Side-chain substitutions in a minibinder against a bacterial monooxygenase

The target is a bacterial antibiotic biosynthesis monooxygenase, or possibly one domain of it. Its modelled binding site is made up of a short helix, the loops on either side and neighboring strands.

Target sequence: MTSETPTGAVAVARLWRGRTRRDRADAYETYLYDEGVAELGRRALGVQMLRREAGDETEFVVMSFWESVAAMSRFAGADPTRIRHLDRDAEYLIGLPDAVEVFEVKSSSLPGAFLRQRG

Starting minibinder, 77 residues: NLNRHLVLDPERRRRFERMLESAQRKLAEVPEGSPKAEVLKQVIWILKWMLERGEGSVADQAAIYEWLEEYNIELDQ

Predicted starting complex, target first:
Amino acid sequence: MTSETPTGAVAVARLWRGRTRRDRADAYETYLYDEGVAELGRRALGVQMLRREAGDETEFVVMSFWESVAAMSRFAGADPTRIRHLDRDAEYLIGLPDAVEVFEVKSSSLPGAFLRQRG
Amino acid sequence: NLNRHLVLDPERRRRFERMLESAQRKLAEVPEGSPKAEVLKQVIWILKWMLERGEGSVADQAAIYEWLEEYNIELDQ
């Protein structure tokens, strides 16, 4: 009997990194959210898109959180580190990343991810 | 609890090692891109993940057995 109703206990995280030129970053942020992060947020337990400026480049990080490696693999495919690049990623990204990094989550106190409001 | 940690004692580690070797052999025997090949790749990845860390989760072990049964794959254990 599965008597527990898990609130989305987090077991693993996927970390994707990408860099753009600073003057392309705002356009890419919108594109990345609309074409990637929004759908990812419907599948993962939580998703965070992070941004920082580093000189004349902007770095984006997308963290997604999953209840198991198996759950992540059902979304990401047989090799869960493989990146399925968005159609226009090569237009924006300085060097397409080869793979995502996968981490075991040892603790988390932020289950409520920031959600974009929709009108 | 499917989210419980699964510690790999020596017997479980040995069993997962045999399963990994068996899965790798079977992967070489099935058509590339077939449903069995894709499931075997998933199983191999999860087994390696658990063996490298010396632990995993009950959910991941359960998923492996469910997939093997669903796709009618037998592995040495």

All structures and changes in binding described here are computed, and none has been measured. Each variant is built on and compared with the incumbent, the best design up to that point. Substitutions always refer to the binder.

1. H5I replaces a histidine in the binder's first strand that has no lasting contact with the target. Is the variant expected to bind less well than the starting design? No, comparable binding is predicted, and the start remains the incumbent. Ile5 only grazes target Ser3 and Thr5, probably too lightly to matter.

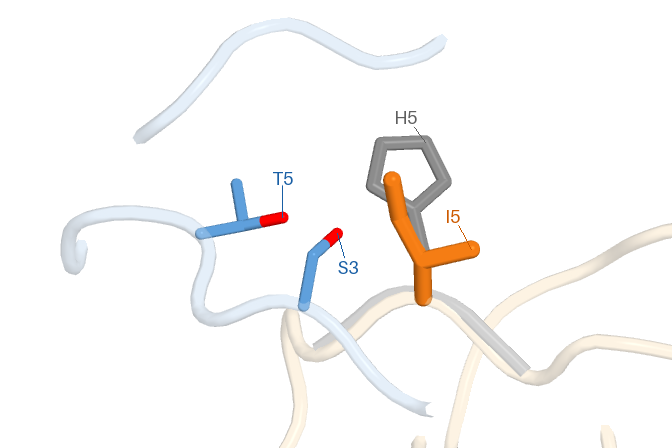
H5I near target Ser3 and Thr5, with the old binder overlaid on the new pose, the old side chain gray, the new one orange and target residues blue. The close-ups each come from a single predicted structure, whose polar contacts are dashed; the discussion ignores those that don't recur across predictions.

2. In Q42M/S57L, the outgoing Gln42 of the binder's second helix hydrogen-bonds to target Ser73 and rests against Ala78, while Ser57 in its second strand has no regular partner. Is this variant worth synthesizing for tighter binding? Likely so: predicted binding improves, and it becomes the incumbent. Met42 still meets target Ala78, Leu57 reaches target Ser68, and binder Trp45 picks up target Met72. Extra nonpolar packing may outweigh the lost hydrogen bond, though neither substitution can be credited alone.

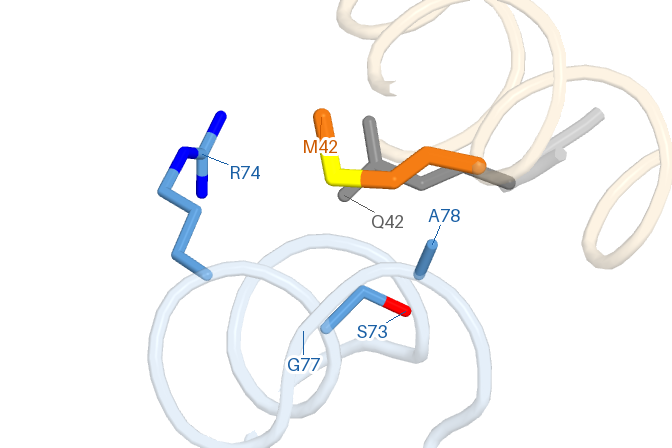
Q42M with target Ser73, Arg74, Gly77 and Ala78.

3. R4A shortens a binder loop arginine that does not engage the target. Does the variant gain or lose affinity? Neither; predicted affinity is about the same, and the incumbent stays. Ala4 finds no partner either, suggesting that the positive charge here is dispensable.

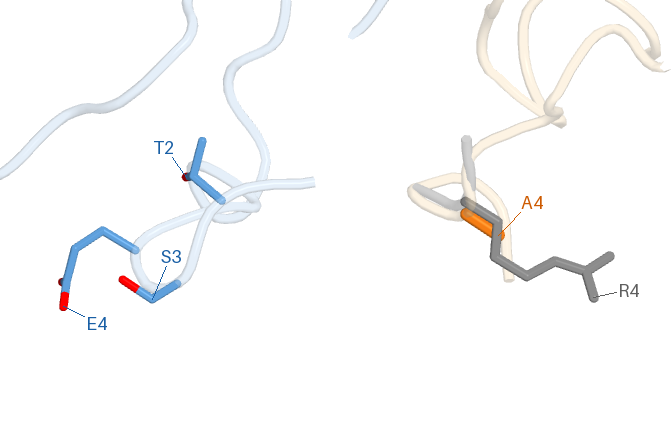
R4A with target Thr2, Ser3 and Glu4.

4. R4N/W45Y/E55H changes that arginine and two interface residues. Trp45, in the binder's second helix, lies against target Val69, Met72 and Pro80. Glu55, in its second strand, forms a salt bridge with target Lys106 but sits near the like-charged Glu104. Would one anticipate a drop in modelled binding? No, better binding is predicted, and all three substitutions carry forward. Tyr45 retains target Val69 and Pro80, and His55 hydrogen-bonds to target Glu104, although the Lys106 bridge goes and binder Trp49 loses target Phe103. Relief of charge repulsion is a plausible reason, but E55H is not tested alone.

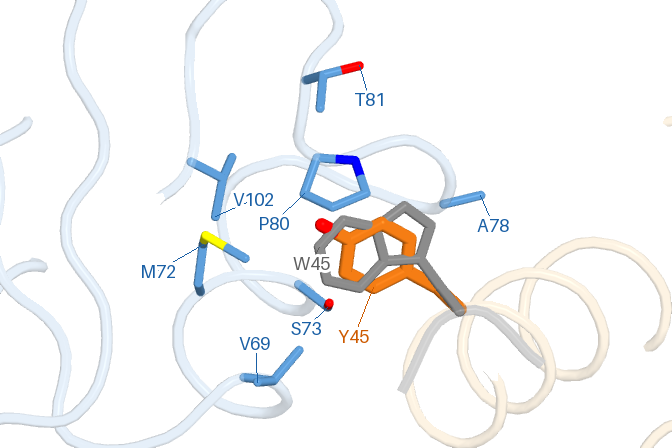
W45Y among target Val69, Met72, Pro80, Thr81 and Val102.

5. I46K/D60Q alters two binder residues facing target Val69 and Ala70. Ile46 packs against both, while Asp60, in the third helix, hydrogen-bonds to their backbone. Is it worth making for tighter binding? No, it is predicted to bind far worse and is set aside. No reliable bound arrangement emerges. Lysine may force a charge onto a nonpolar patch, and glutamine may fit the backbone poorly, but these effects cannot be separated.

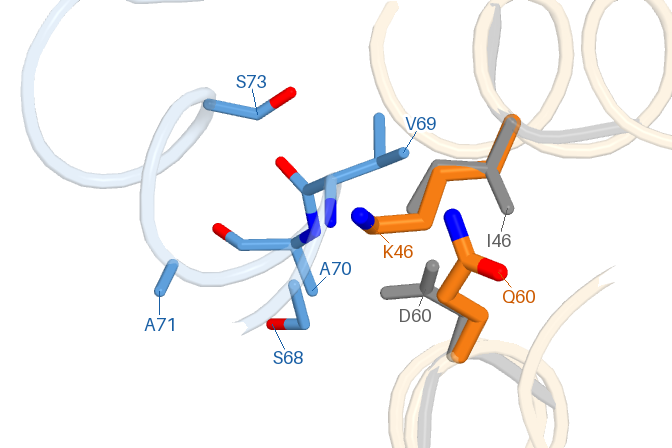
I46K/D60Q overlaid on the incumbent's pose, beside target Ser68, Val69 and Ala70.

6. M42R/L57M/D60S replaces binder Met42, which lies on target Ser73 and Ala78, binder Leu57, which meets target Ser68, and the backbone-binding Asp60. Is affinity gained or lost? A large loss is predicted, so the incumbent stands. The variant cannot be placed on the target with confidence. Losing Asp60 is again a suspect, although either accompanying change could contribute.

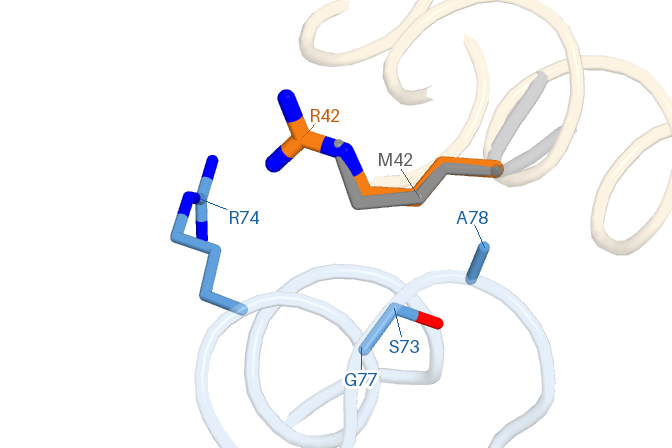
M42R overlaid on the incumbent's pose, beside target Ser73, Arg74, Gly77 and Ala78.

7. R53N replaces an arginine in the binder's second helix that forms a salt bridge with target Glu104. Should one expect it to bind less well than the incumbent? Yes, predicted binding is much weaker, and Arg53 stays. Short, neutral Asn53 hardly reaches Glu104, and binder Trp49 trades target Val12 for Phe103. The missing charge pair is the likeliest cause.

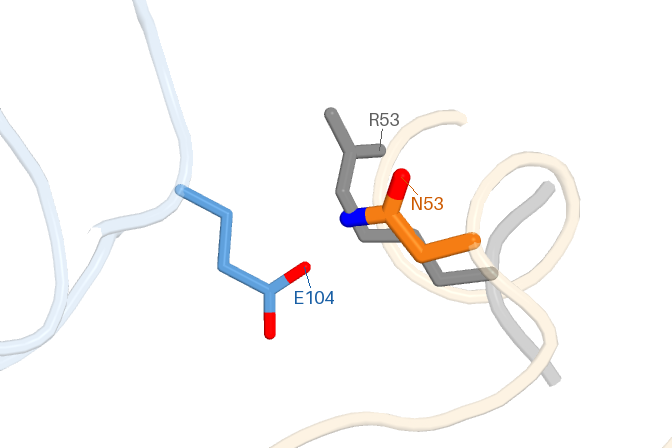
R53N with target Glu104.

8. N1H/A63V changes the binder's first residue, which has no stable contact, and a third-helix alanine that brushes target Ala70 and Arg74. Does it merit synthesis as a tighter binder? No, modelled binding is worse, and it is dropped. His1 remains unengaged, while Val63 presses against target Ala70. The added contact does not explain the loss, though branched valine may crowd the site or suit the helix less well.

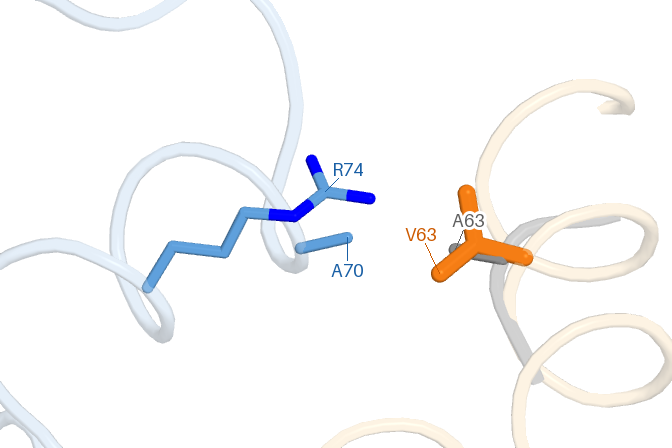
A63V with target Ala70 and Arg74.

9. N4S/H5S swaps two residues near the binder's N-terminus, neither in sustained contact with the target. Does affinity rise or fall? Neither; computed affinity is essentially level, and the incumbent is kept. The serines also lack partners, consistent with these positions lying outside the main interface.

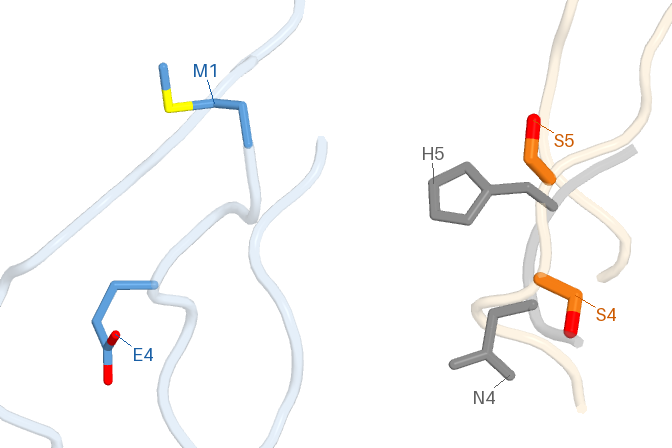
N4S/H5S with target Met1 and Glu4.

10. Y71H replaces a tyrosine in the binder's third helix that has no consistent target partner. Is poorer binding to be expected? No, similar binding is predicted, and the substitution is not adopted. His71 also stays clear of the target. Binder Met42 gains a contact with target Gly77, to no evident benefit.

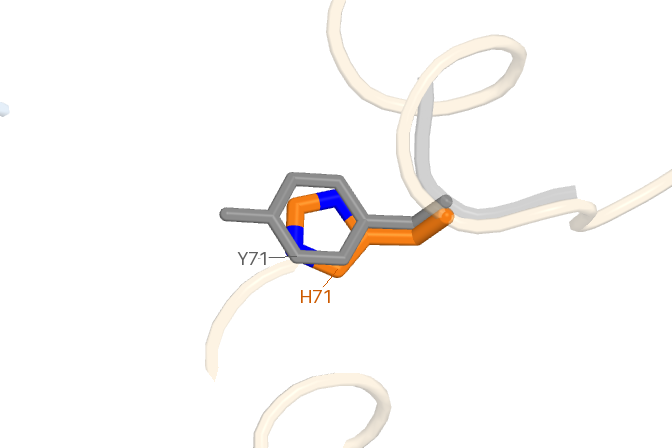
Y71H, with no target residue near enough to draw.

11. H5L/M42V/D60Q changes the binder's unengaged His5, its Met42 beside target Ser73 and Ala78, and its Asp60 at the backbone of target Val69 and Ala70. Is it worth synthesizing to tighten binding? No, it is predicted to bind far less well, and it is discarded. There is no dependable pose to inspect. Glutamine is longer than aspartate and uncharged, so it may miss the backbone hydrogen bonds, while Val42 could add a cost of its own.

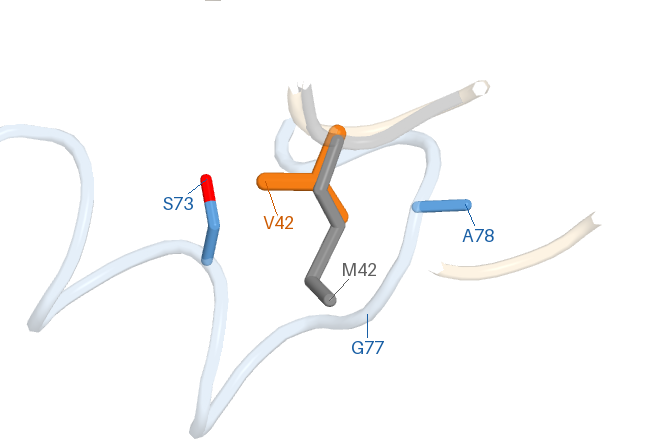
M42V overlaid on the incumbent's pose, beside target Ser73, Gly77 and Ala78.

12. K41G removes a side chain in the binder's second helix that leans on target Ala78. Does the variant gain or lose affinity? It gains predicted affinity and becomes the incumbent. Gly41 scarcely meets Ala78, but binder Glu38 now packs against target Gly77 and hydrogen-bonds to the Ala78 backbone. Binder Met42 shifts from target Ala78 to Gly77. Glycine usually destabilizes helices, yet here the freed space may let the target loop settle against neighboring binder residues.

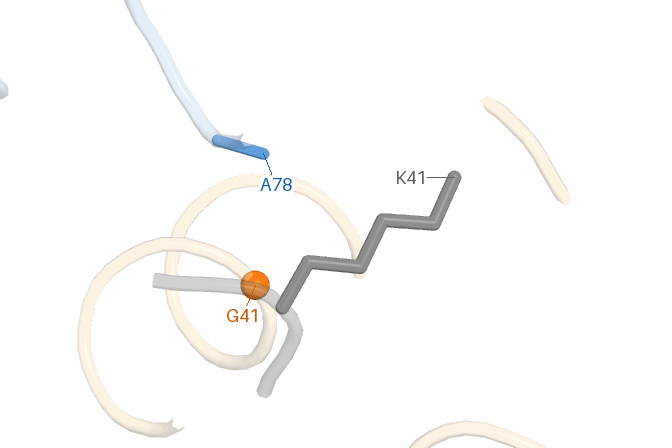
K41G with target Ala78.

13. Y45F/R53N removes the hydroxyl from binder Tyr45, which rests on target Val69 and Pro80, and replaces the arginine paired with target Glu104. Is the variant expected to bind less well than the incumbent? Yes, predicted binding is weaker, and neither change is kept. Phe45 adds target Thr81, but Asn53 hardly reaches Glu104, and binder Trp49 again exchanges target Val12 for Phe103. The lost salt bridge probably dominates. The drop is smaller than for R53N alone, but the incumbent has also changed, so Phe45 is not clearly the reason.

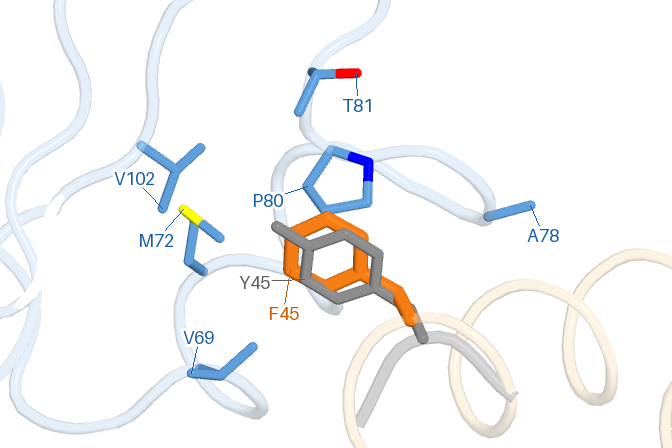
Y45F among target Val69, Met72, Pro80 and Thr81.

14. Y45H puts histidine in place of the tyrosine lying across target Val69 and Pro80. Is it worth making if tighter binding is the goal? No, it is expected to bind worse, and Tyr45 remains. His45 holds Pro80 but loses Val69, suggesting that a smaller, more polar ring covers this nonpolar patch less well.

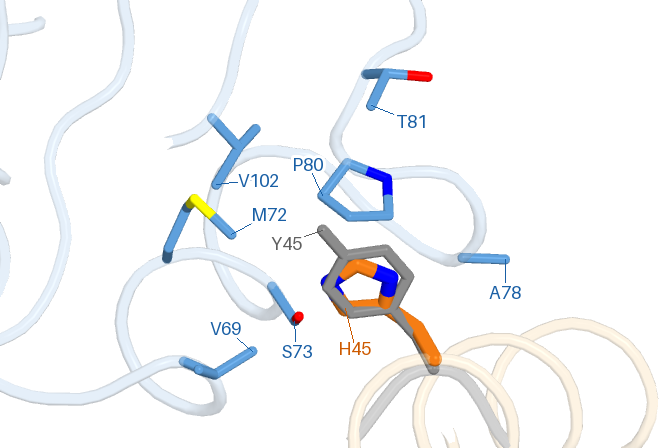
Y45H among target Val69, Met72, Ser73 and Pro80.

15. N4M exchanges a binder loop asparagine that makes no persistent target contact. Does affinity go up or down? Neither; it is predicted to stay about level, leaving the incumbent in place. Met4 lies against target Thr2, but a contact at a possibly mobile chain end seems to add little.

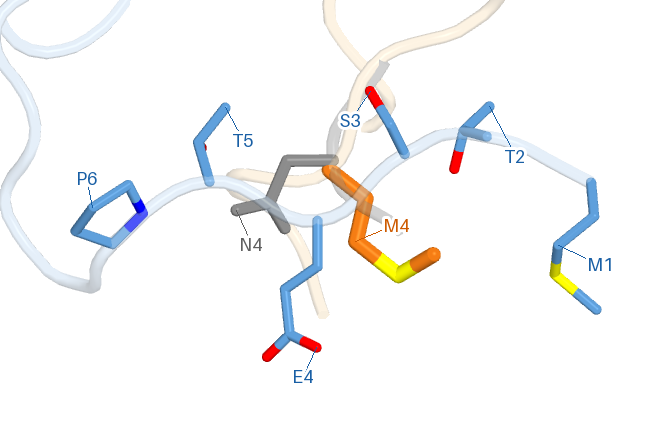
N4M with target residues Met1 through Pro6.

16. N4F/E38M/R53H replaces the binder's unengaged Asn4, its Glu38 against target Gly77 and Ala78, and its Arg53 opposite target Glu104. Should one expect poorer binding? Yes, poorer binding is expected, and the incumbent holds. Phe4 only skims the target's N-terminus, and Met38 keeps the packing without the backbone hydrogen bond. His53 touches Glu104 with no salt bridge, while binder Trp49 swaps target Val12 for Phe103. The two lost polar links may outweigh a new hydrogen bond from binder Asn3 to the backbone of target Glu67.

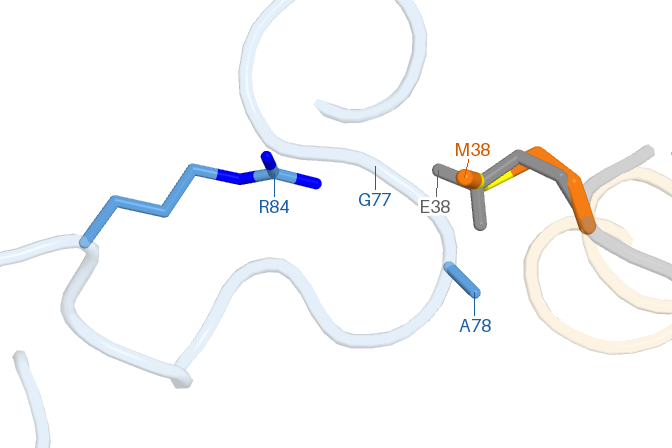
E38M with target Gly77, Ala78 and Arg84.

17. G41I/I46L/D60H changes binder Gly41, which grazes target Ala78, along with binder Ile46 and Asp60, both on target Val69 and Ala70. Is synthesis worthwhile for tighter binding? No, computed binding is far worse, and nothing carries forward. The bound arrangement is too uncertain to give contacts. The result matches the other Asp60 replacements, though renewed bulk at 41 or a different shape at 46 may also hurt.

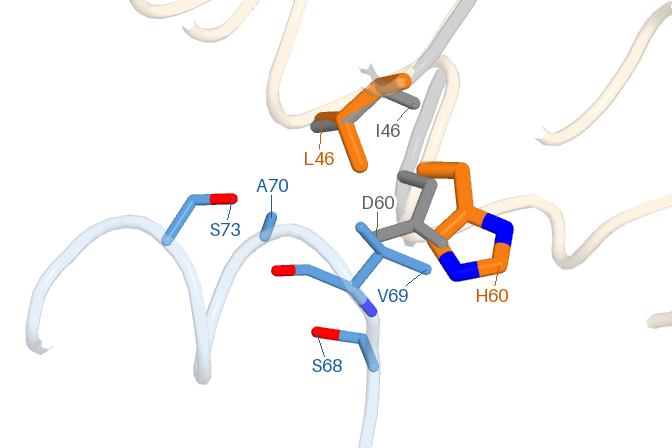
I46L/D60H overlaid on the incumbent's pose, beside target Ser68, Val69, Ala70 and Ser73.

18. Y45A substitutes a methyl group for the binder side chain covering target Val69 and Pro80. Is affinity gained or lost? Predicted affinity falls sharply, so Tyr45 is retained. Ala45 only brushes target Ala78 and Pro80. Binder Glu38 and Met42 both lose target Gly77, and the hydrogen bond to the Ala78 backbone disappears. The ring seems both to fill the patch and to support the neighboring contacts.

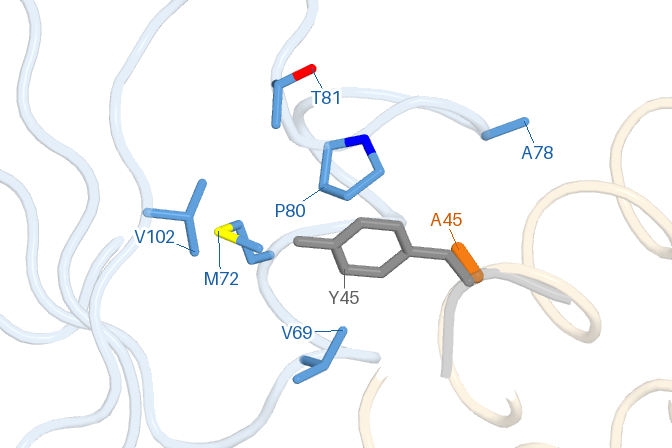
Y45A among target Val69, Met72, Ala78 and Pro80.

The best design overall is variant 12, which carries R4N/K41G/Q42M/W45Y/E55H/S57L. It is predicted to bind far better than the start, and its interface is modelled with confidence.

Final sequence: NLNNHLVLDPERRRRFERMLESAQRKLAEVPEGSPKAEVLGMVIYILKWMLERGHGLVADQAAIYEWLEEYNIELDQ

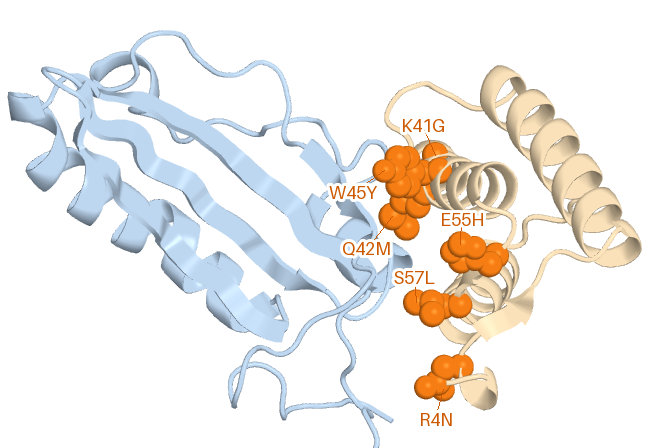
The final complex, with the target pale blue, the binder pale orange and side chains that differ from the start as orange spheres.

The predictions favor a binder with a largely nonpolar helix face: Tyr45 on target Val69 and Pro80, Ile46 on target Val69 and Ala70, and Trp49 across target Val12, Val69, Val102 and Glu104. Position 45 appears to need a sizable aromatic ring, since histidine fares worse and alanine far worse. Around this center, binder Met42 packs against target Ser73 and Gly77, Leu57 against target Ser68, and Trp67 against target Ala70 and Arg74. Trp49 and Trp67 are never varied, so their value is inferred from contacts alone.

The favored polar contacts are specific. Target Glu104 is best served by a long, positive side chain at binder position 53, and perhaps by a nonacidic hydrogen-bonding partner at 55. Binder Asp60 holds the backbone of target Val69 and Ala70. Every variant replacing it is predicted to bind far worse, although each also carries other substitutions. Glycine is preferred to lysine at binder position 41, apparently because it lets Glu38 reach the backbone of target Ala78.

The predictions argue against replacing binder Arg53 or Asp60 and against cutting down the ring at 45, and less certainly against a charge at 46 or added bulk at 63. They show little to gain from the substitutions tried at binder positions 4, 5 and 71.